# Substitutions at an antibody interface with a DUF4156 protein

The target was a DUF4156 domain-containing protein from Phycisphaerae, possibly just one domain of it. The site lay mostly on beta strands, with neighbouring loops at its edge.

Target sequence: MRSFLAACTLAALSSCANPFLENYSGTRFPATEQAVILMEAPQDQSPIGRSAFIATQVLGDDEAIAAAQEVGANAVVWSKSYLNSTTDLTTRVQPVTSNTTTTIVGDVNAQVTTTQTDYQYIPETRTNHWWEYKAAFYRMPK

Starting antibody Fv: VH: QVQLVQSGAEVKKPGSSVKVSCKASGGSFSNYSIHWVRQAPGQGLEWIGRIITIIGATNYNQKFKGRATITADKSTSTAYMELSSLRSEDTAVYYCARLDFYDPRGLDYWGQGTLVTVSS VL: QIQLTQSPSSLSASVGDRVTITCSASSSVWDIYWYQQKPGKAPKAWIYYTSKLASGVPSRFSGSGSGTDYTLTISSLQPEDFATYYCQQGYNLYLTFGGGTKVEIK

Numbering runs sequentially along each chain and follows no antibody scheme. Every structure and outcome below came from computational prediction, not from an experiment.

## Round 1

Heavy-chain p.Ile52Met and p.Ile55Leu were combined with light-chain p.Leu93Asn. The original residues rested against target Leu83, Trp130 and Ser81, respectively.

The combination ranked far lower than the start, which remained the working design. No reliable binding pose emerged. The beta-branched isoleucines may have fitted better than their equally hydrophobic replacements, but no single substitution could be blamed.

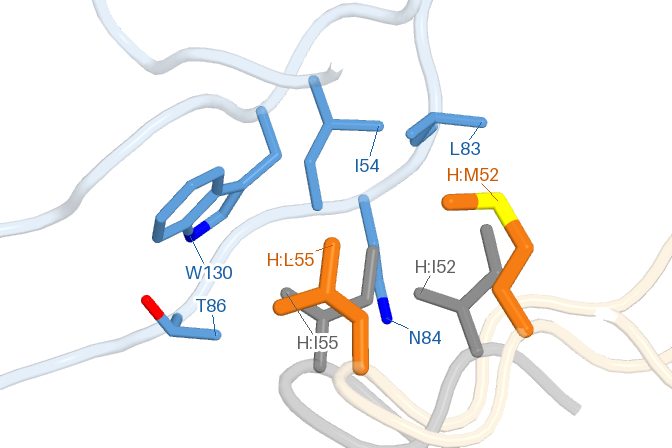
Heavy-chain p.Ile52Met and p.Ile55Leu near target Leu83 and Trp130, with old side chains gray, new ones orange and target residues blue. Dashes in these pictures mark polar contacts in a single prediction; a bond that most other predictions lack is treated as absent in the text.

## Round 2

Heavy-chain p.Ala57Ser came with light-chain p.Trp30Ala and p.Tyr91Asn. The alanine had touched target Asn84, the tryptophan had covered target Val77, Trp78, Lys134 and Ala135, and the tyrosine had met target Ala52.

The set was predicted to be tolerated, ranking about level with the working design, and was not kept. The serine added a hydrogen bond to the target Leu83 backbone, while both light-chain positions lost nearly all contact. Heavy-chain Tyr102 picked up target Phe53 and the Ile54 backbone, so gains on one chain may have offset losses on the other.

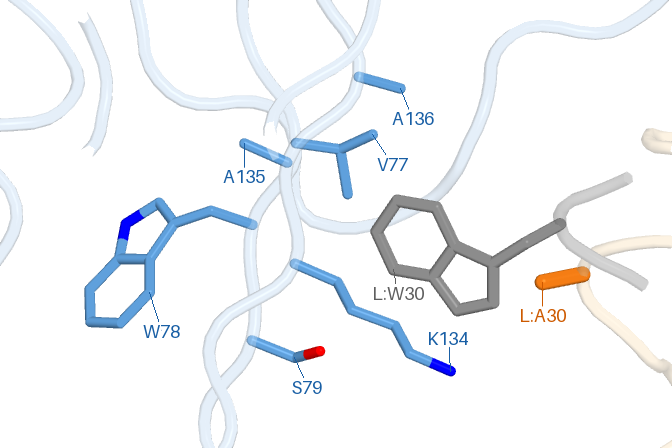
Light-chain p.Trp30Ala beside target Val77, Trp78, Lys134 and Ala135.

## Round 3

Heavy-chain p.Ala57Arg alone replaced the small side chain lying against target Asn84.

Predicted affinity decreased sharply, and the substitution was dropped. The complex could not be modelled with confidence. Since serine had been accommodated here, arginine was probably too long, or its charge unsuitable, so close to the target strand.

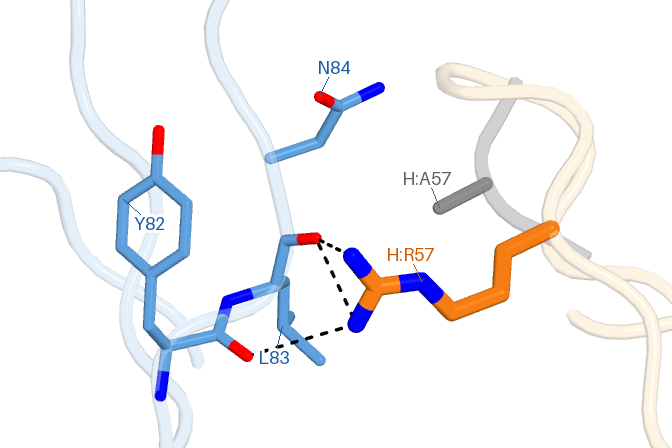
Heavy-chain p.Ala57Arg beside target Tyr82, Leu83 and Asn84.

## Round 4

Heavy-chain p.Pro104Trp joined light-chain p.Trp30Glu and p.Tyr49Trp. The proline had grazed target Ala52, the tryptophan had covered the patch around target Val77 and Lys134, and the tyrosine had leaned on target Arg50.

The ranking hardly moved, so the working design stood. Heavy-chain Trp104 reached target Ala52, Glu132 and Lys134. Light-chain Glu30 formed a salt bridge with target Lys134, and light-chain Trp49 contacted target Ser25 and Arg50. These additions plausibly made up for the lost tryptophan packing.

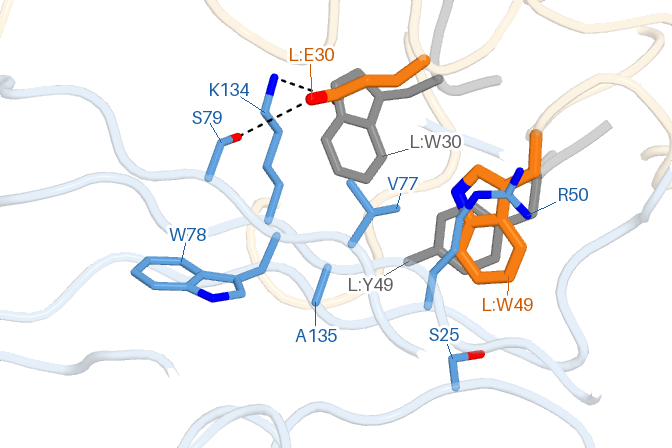
Light-chain p.Trp30Glu and p.Tyr49Trp with target Ser25, Arg50, Val77 and Lys134.

## Round 5

Heavy-chain p.Phe101Ile changed a CDR-H3 residue that sat against target Ile54.

Predicted affinity increased greatly, and this became the working design. The isoleucine kept that contact, while neighbouring heavy-chain Tyr102 gained target Phe53 and light-chain Tyr91 left target Ala52. A compact aliphatic side chain may have let the loop settle against the strand better than the ring had.

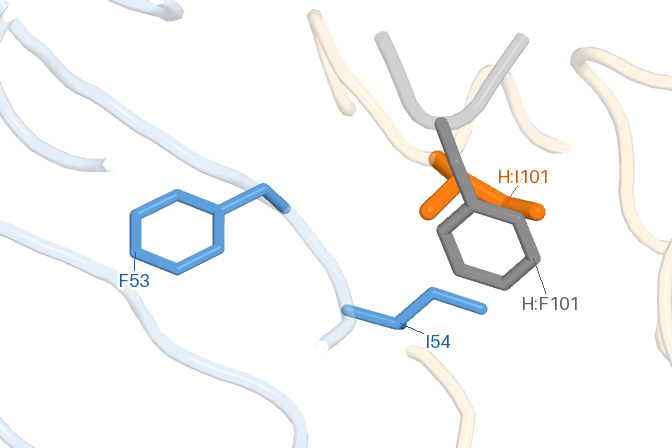
Heavy-chain p.Phe101Ile beside target Phe53 and Ile54.

## Round 6

Heavy-chain p.Tyr102Glu was tried with light-chain p.Trp30Tyr and p.Tyr91Ile. The heavy-chain tyrosine had touched target Arg2 and Phe53, and the light-chain tyrosine target Glu132 and Lys134. The tryptophan had occupied its usual patch, now with a hydrogen bond to target Ser79.

The trio was predicted to be severely damaging and was discarded. It gave no dependable pose. Altering three aromatic contacts at once may have removed too much packing.

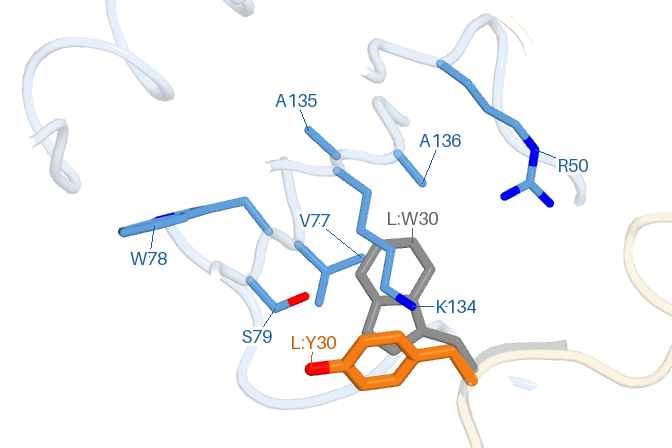
Light-chain p.Trp30Tyr, overlaid on the earlier design's pose, near target Val77, Ser79 and Lys134.

## Round 7

The same positions received heavy-chain p.Tyr102Phe and light-chain p.Trp30Ala and p.Tyr91Asn. Their target partners had been Arg2 and Phe53, the Val77 patch, and Glu132 and Lys134, respectively.

This variant ranked lower and was set aside. The phenylalanine held only target Phe53, neither new light-chain residue made lasting contact, and the salt bridge from light-chain Asp31 to target Arg50 disappeared. The same light-chain pair had been tolerated in round 2, perhaps thanks to heavy-chain gains not repeated here.

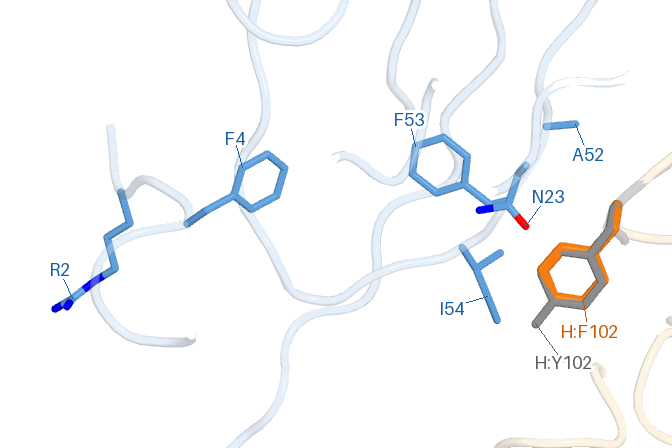
Heavy-chain p.Tyr102Phe near target Arg2, Asn23 and Phe53.

## Round 8

Three heavy-chain substitutions came together: p.Arg50Gln, p.Ile55Tyr and p.Ile101Val. The arginine had hydrogen-bonded to target Asn84, and the isoleucines had contacted target Trp130 and Ile54, respectively.

Predicted affinity decreased steeply, leaving the working design unchanged. With no trustworthy pose, contacts could not explain the result. A lost charge, crowding by tyrosine and thinner packing by valine were all possible causes.

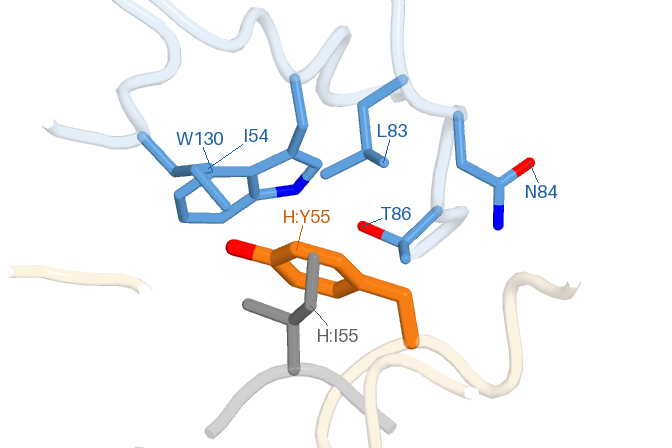
Heavy-chain p.Ile55Tyr near target Leu83, Asn84 and Trp130.

## Round 9

Light-chain p.Trp30Ala was tested alone. The indole had spanned target Val77, Trp78, Ser79, Lys134 and Ala135, hydrogen-bonding to the serine.

It was predicted to be damaging, and tryptophan stayed. Alanine made no stable contact, and heavy-chain Ile101 lost target Ile54, although heavy-chain Ile55 gained target Leu83 and a backbone hydrogen bond to target Asn84. The ring apparently supplied useful packing, whose loss other substitutions may have masked in rounds 2 and 4.

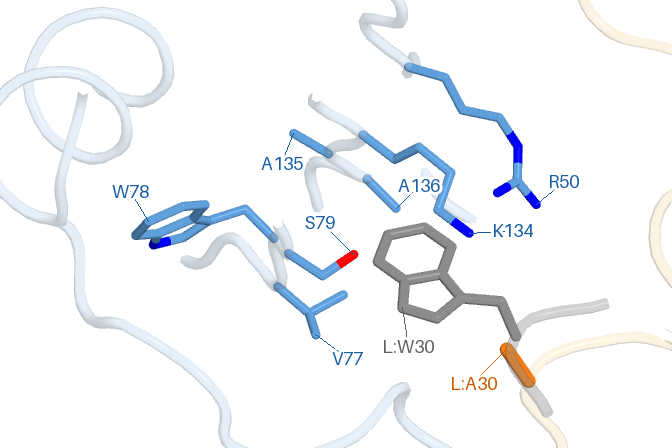
Light-chain p.Trp30Ala with target Val77, Trp78, Ser79 and Lys134.

## Round 10

Heavy-chain p.Ala57Thr accompanied light-chain p.Tyr49Asp and p.Leu93Tyr. The alanine had met target Asn84, the tyrosine target Arg50, and the leucine target Ser81 and Leu83.

The variant ranked far lower and was not carried forward. Its placement on the target was uncertain. Extra bulk at two positions near target Leu83 was one possible cause, and losing the ring against target Arg50 another.

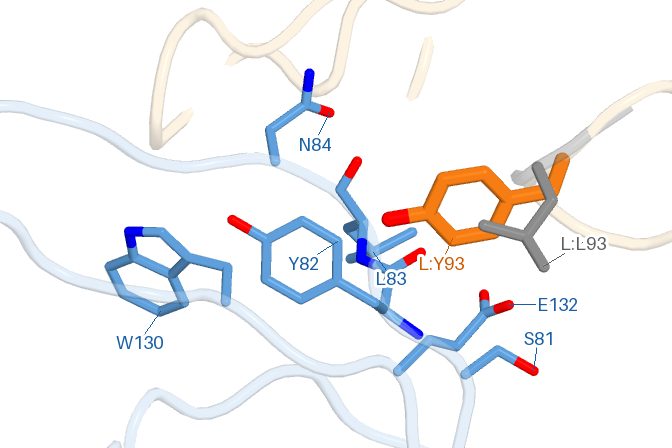
Light-chain p.Leu93Tyr, overlaid on the earlier design's pose, near target Ser81, Leu83 and Glu132.

## Round 11

Heavy-chain p.Thr53Pro was paired with light-chain p.Tyr91Glu. The threonine had no persistent target contact, while the tyrosine lay against target Glu132 and Lys134.

The pair was predicted to be advantageous, and both entered the working design. The glutamate formed a salt bridge with target Lys134. The proline stayed off the target, but heavy-chain Ile55 and Ala57 gained target Leu83, and the isoleucine's backbone bonded to target Asn84. Heavy-chain Tyr102 lost target Arg2. Charge pairing, a stiffer CDR-H2 or both could have helped.

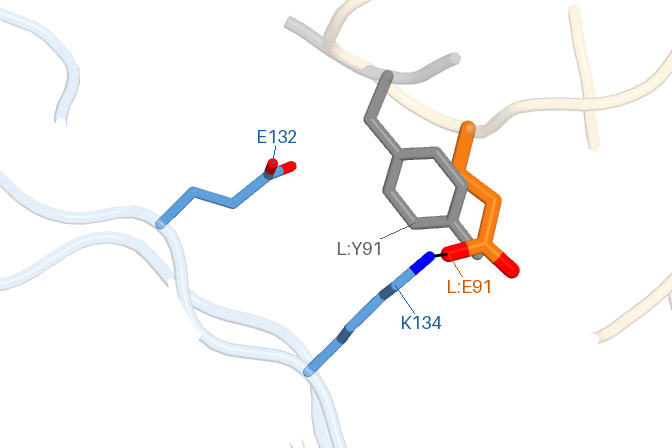
Light-chain p.Tyr91Glu beside target Glu132 and Lys134.

## Round 12

Light-chain p.Leu93Asn replaced a leucine that by now only brushed target Ser81, Leu83 and Glu132.

Predicted affinity was essentially unchanged, and leucine was retained. The asparagine skimmed the same residues plus target Tyr82, while light-chain Asn92 lost target Glu132. Such loose contact probably made the swap easy to absorb, suggesting that the heavy-chain substitutions mattered more in round 1, although the background differed.

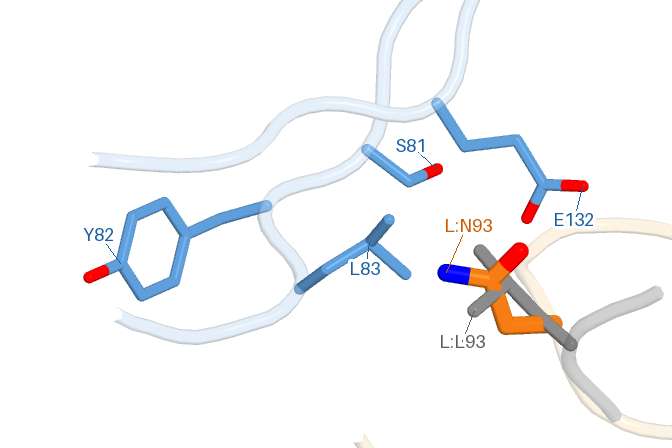
Light-chain p.Leu93Asn near target Ser81, Tyr82, Leu83 and Glu132.

## Round 13

The light chain received p.Tyr49Asn, p.Glu91Gln and p.Asn92Asp. The old residues had, respectively, leaned on target Arg50, paired with target Lys134 and hydrogen-bonded to target Glu132.

The variant ranked higher and became the working design. Light-chain Asn49 still contacted target Arg50, the glutamine only grazed target Ser79 and Lys134, and the aspartate's backbone bonded to target Lys134. Light-chain Ser28 gained target Glu40 and Ala41, and heavy-chain Ile101 gained target Phe53, while some packing against target Trp78 and Gln43 vanished. A shifted fit seemingly outweighed the lost salt bridge, though no substitution was isolated.

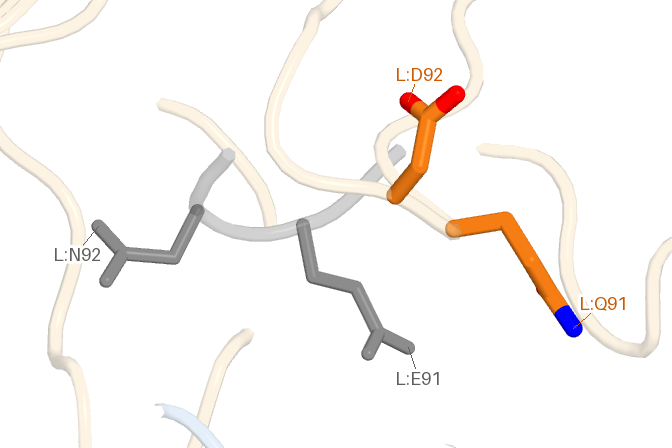
Light-chain p.Glu91Gln and p.Asn92Asp, with the old binder overlaid on the new pose.

## Round 14

Heavy-chain p.Ile54Leu came with light-chain p.Gln91Tyr and p.Asp92Asn. The isoleucine had lightly touched the target's own Ile54, the glutamine had skimmed target Ser79 and Lys134, and the aspartate's backbone had bonded to target Lys134.

The set was predicted to be strongly damaging and was rejected. The leucine remained marginal, the tyrosine met target Lys134, and the asparagine regained target Glu132. Some packing was gained elsewhere, but heavy-chain Arg50 lost its salt bridge to target Glu132, heavy-chain Ile52 lost target Ile54, and light-chain Ser28 lost target Glu40. Those indirect losses may have dominated.

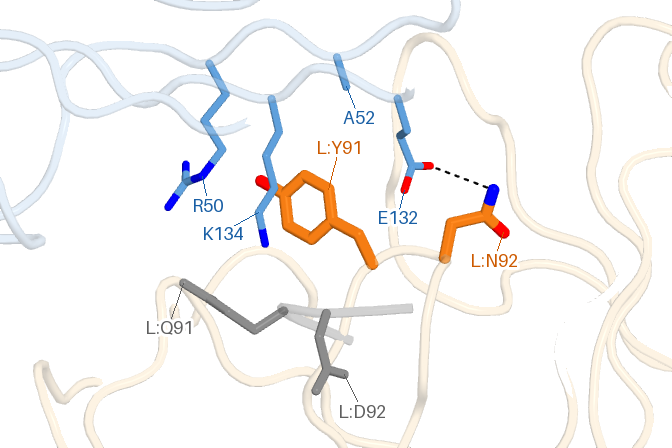
Light-chain p.Gln91Tyr and p.Asp92Asn near target Glu132 and Lys134, with the old binder overlaid on the new pose.

## What the predictions favored

The best design came from round 13, ranking far above the start with a confidently modelled interface. It carried heavy-chain p.Thr53Pro and p.Phe101Ile, and light-chain p.Tyr49Asn, p.Tyr91Gln and p.Asn92Asp.

Final sequence: VH: QVQLVQSGAEVKKPGSSVKVSCKASGGSFSNYSIHWVRQAPGQGLEWIGRIIPIIGATNYNQKFKGRATITADKSTSTAYMELSSLRSEDTAVYYCARLDIYDPRGLDYWGQGTLVTVSS VL: QIQLTQSPSSLSASVGDRVTITCSASSSVWDIYWYQQKPGKAPKAWIYNTSKLASGVPSRFSGSGSGTDYTLTISSLQPEDFATYYCQQGQDLYLTFGGGTKVEIK

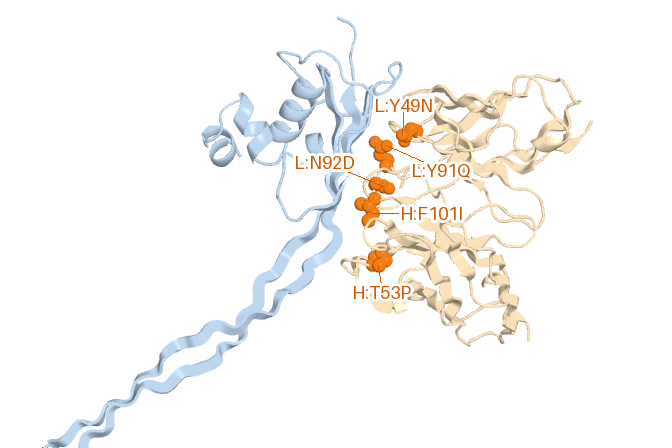
The whole final complex, with the target pale blue, the binder pale orange and side chains differing from the start as orange spheres.

On the heavy chain, the predictions favored isoleucine over phenylalanine at position 101, the only gain traced to one substitution, with Tyr102 alongside it against target Phe53. They also favored keeping heavy-chain Ile52 and Ile55 around target Leu83 and Trp130, and a small heavy-chain residue 57 beside target Asn84.

On the light chain, they favored the broad Trp30 ring over target Val77 and Lys134, and the polar set Asn49, Gln91 and Asp92, supported only as a group. Salt bridges joined light-chain Asp31 to target Arg50 and heavy-chain Arg50 to target Glu132, while light-chain backbone groups held target Lys134.

The clearest things to avoid were arginine at heavy-chain 57 and uncompensated loss of light-chain Trp30. Combinations altering heavy-chain Arg50, Ile52, Ile55 or Tyr102 also ranked lower, although their individual costs remained unresolved.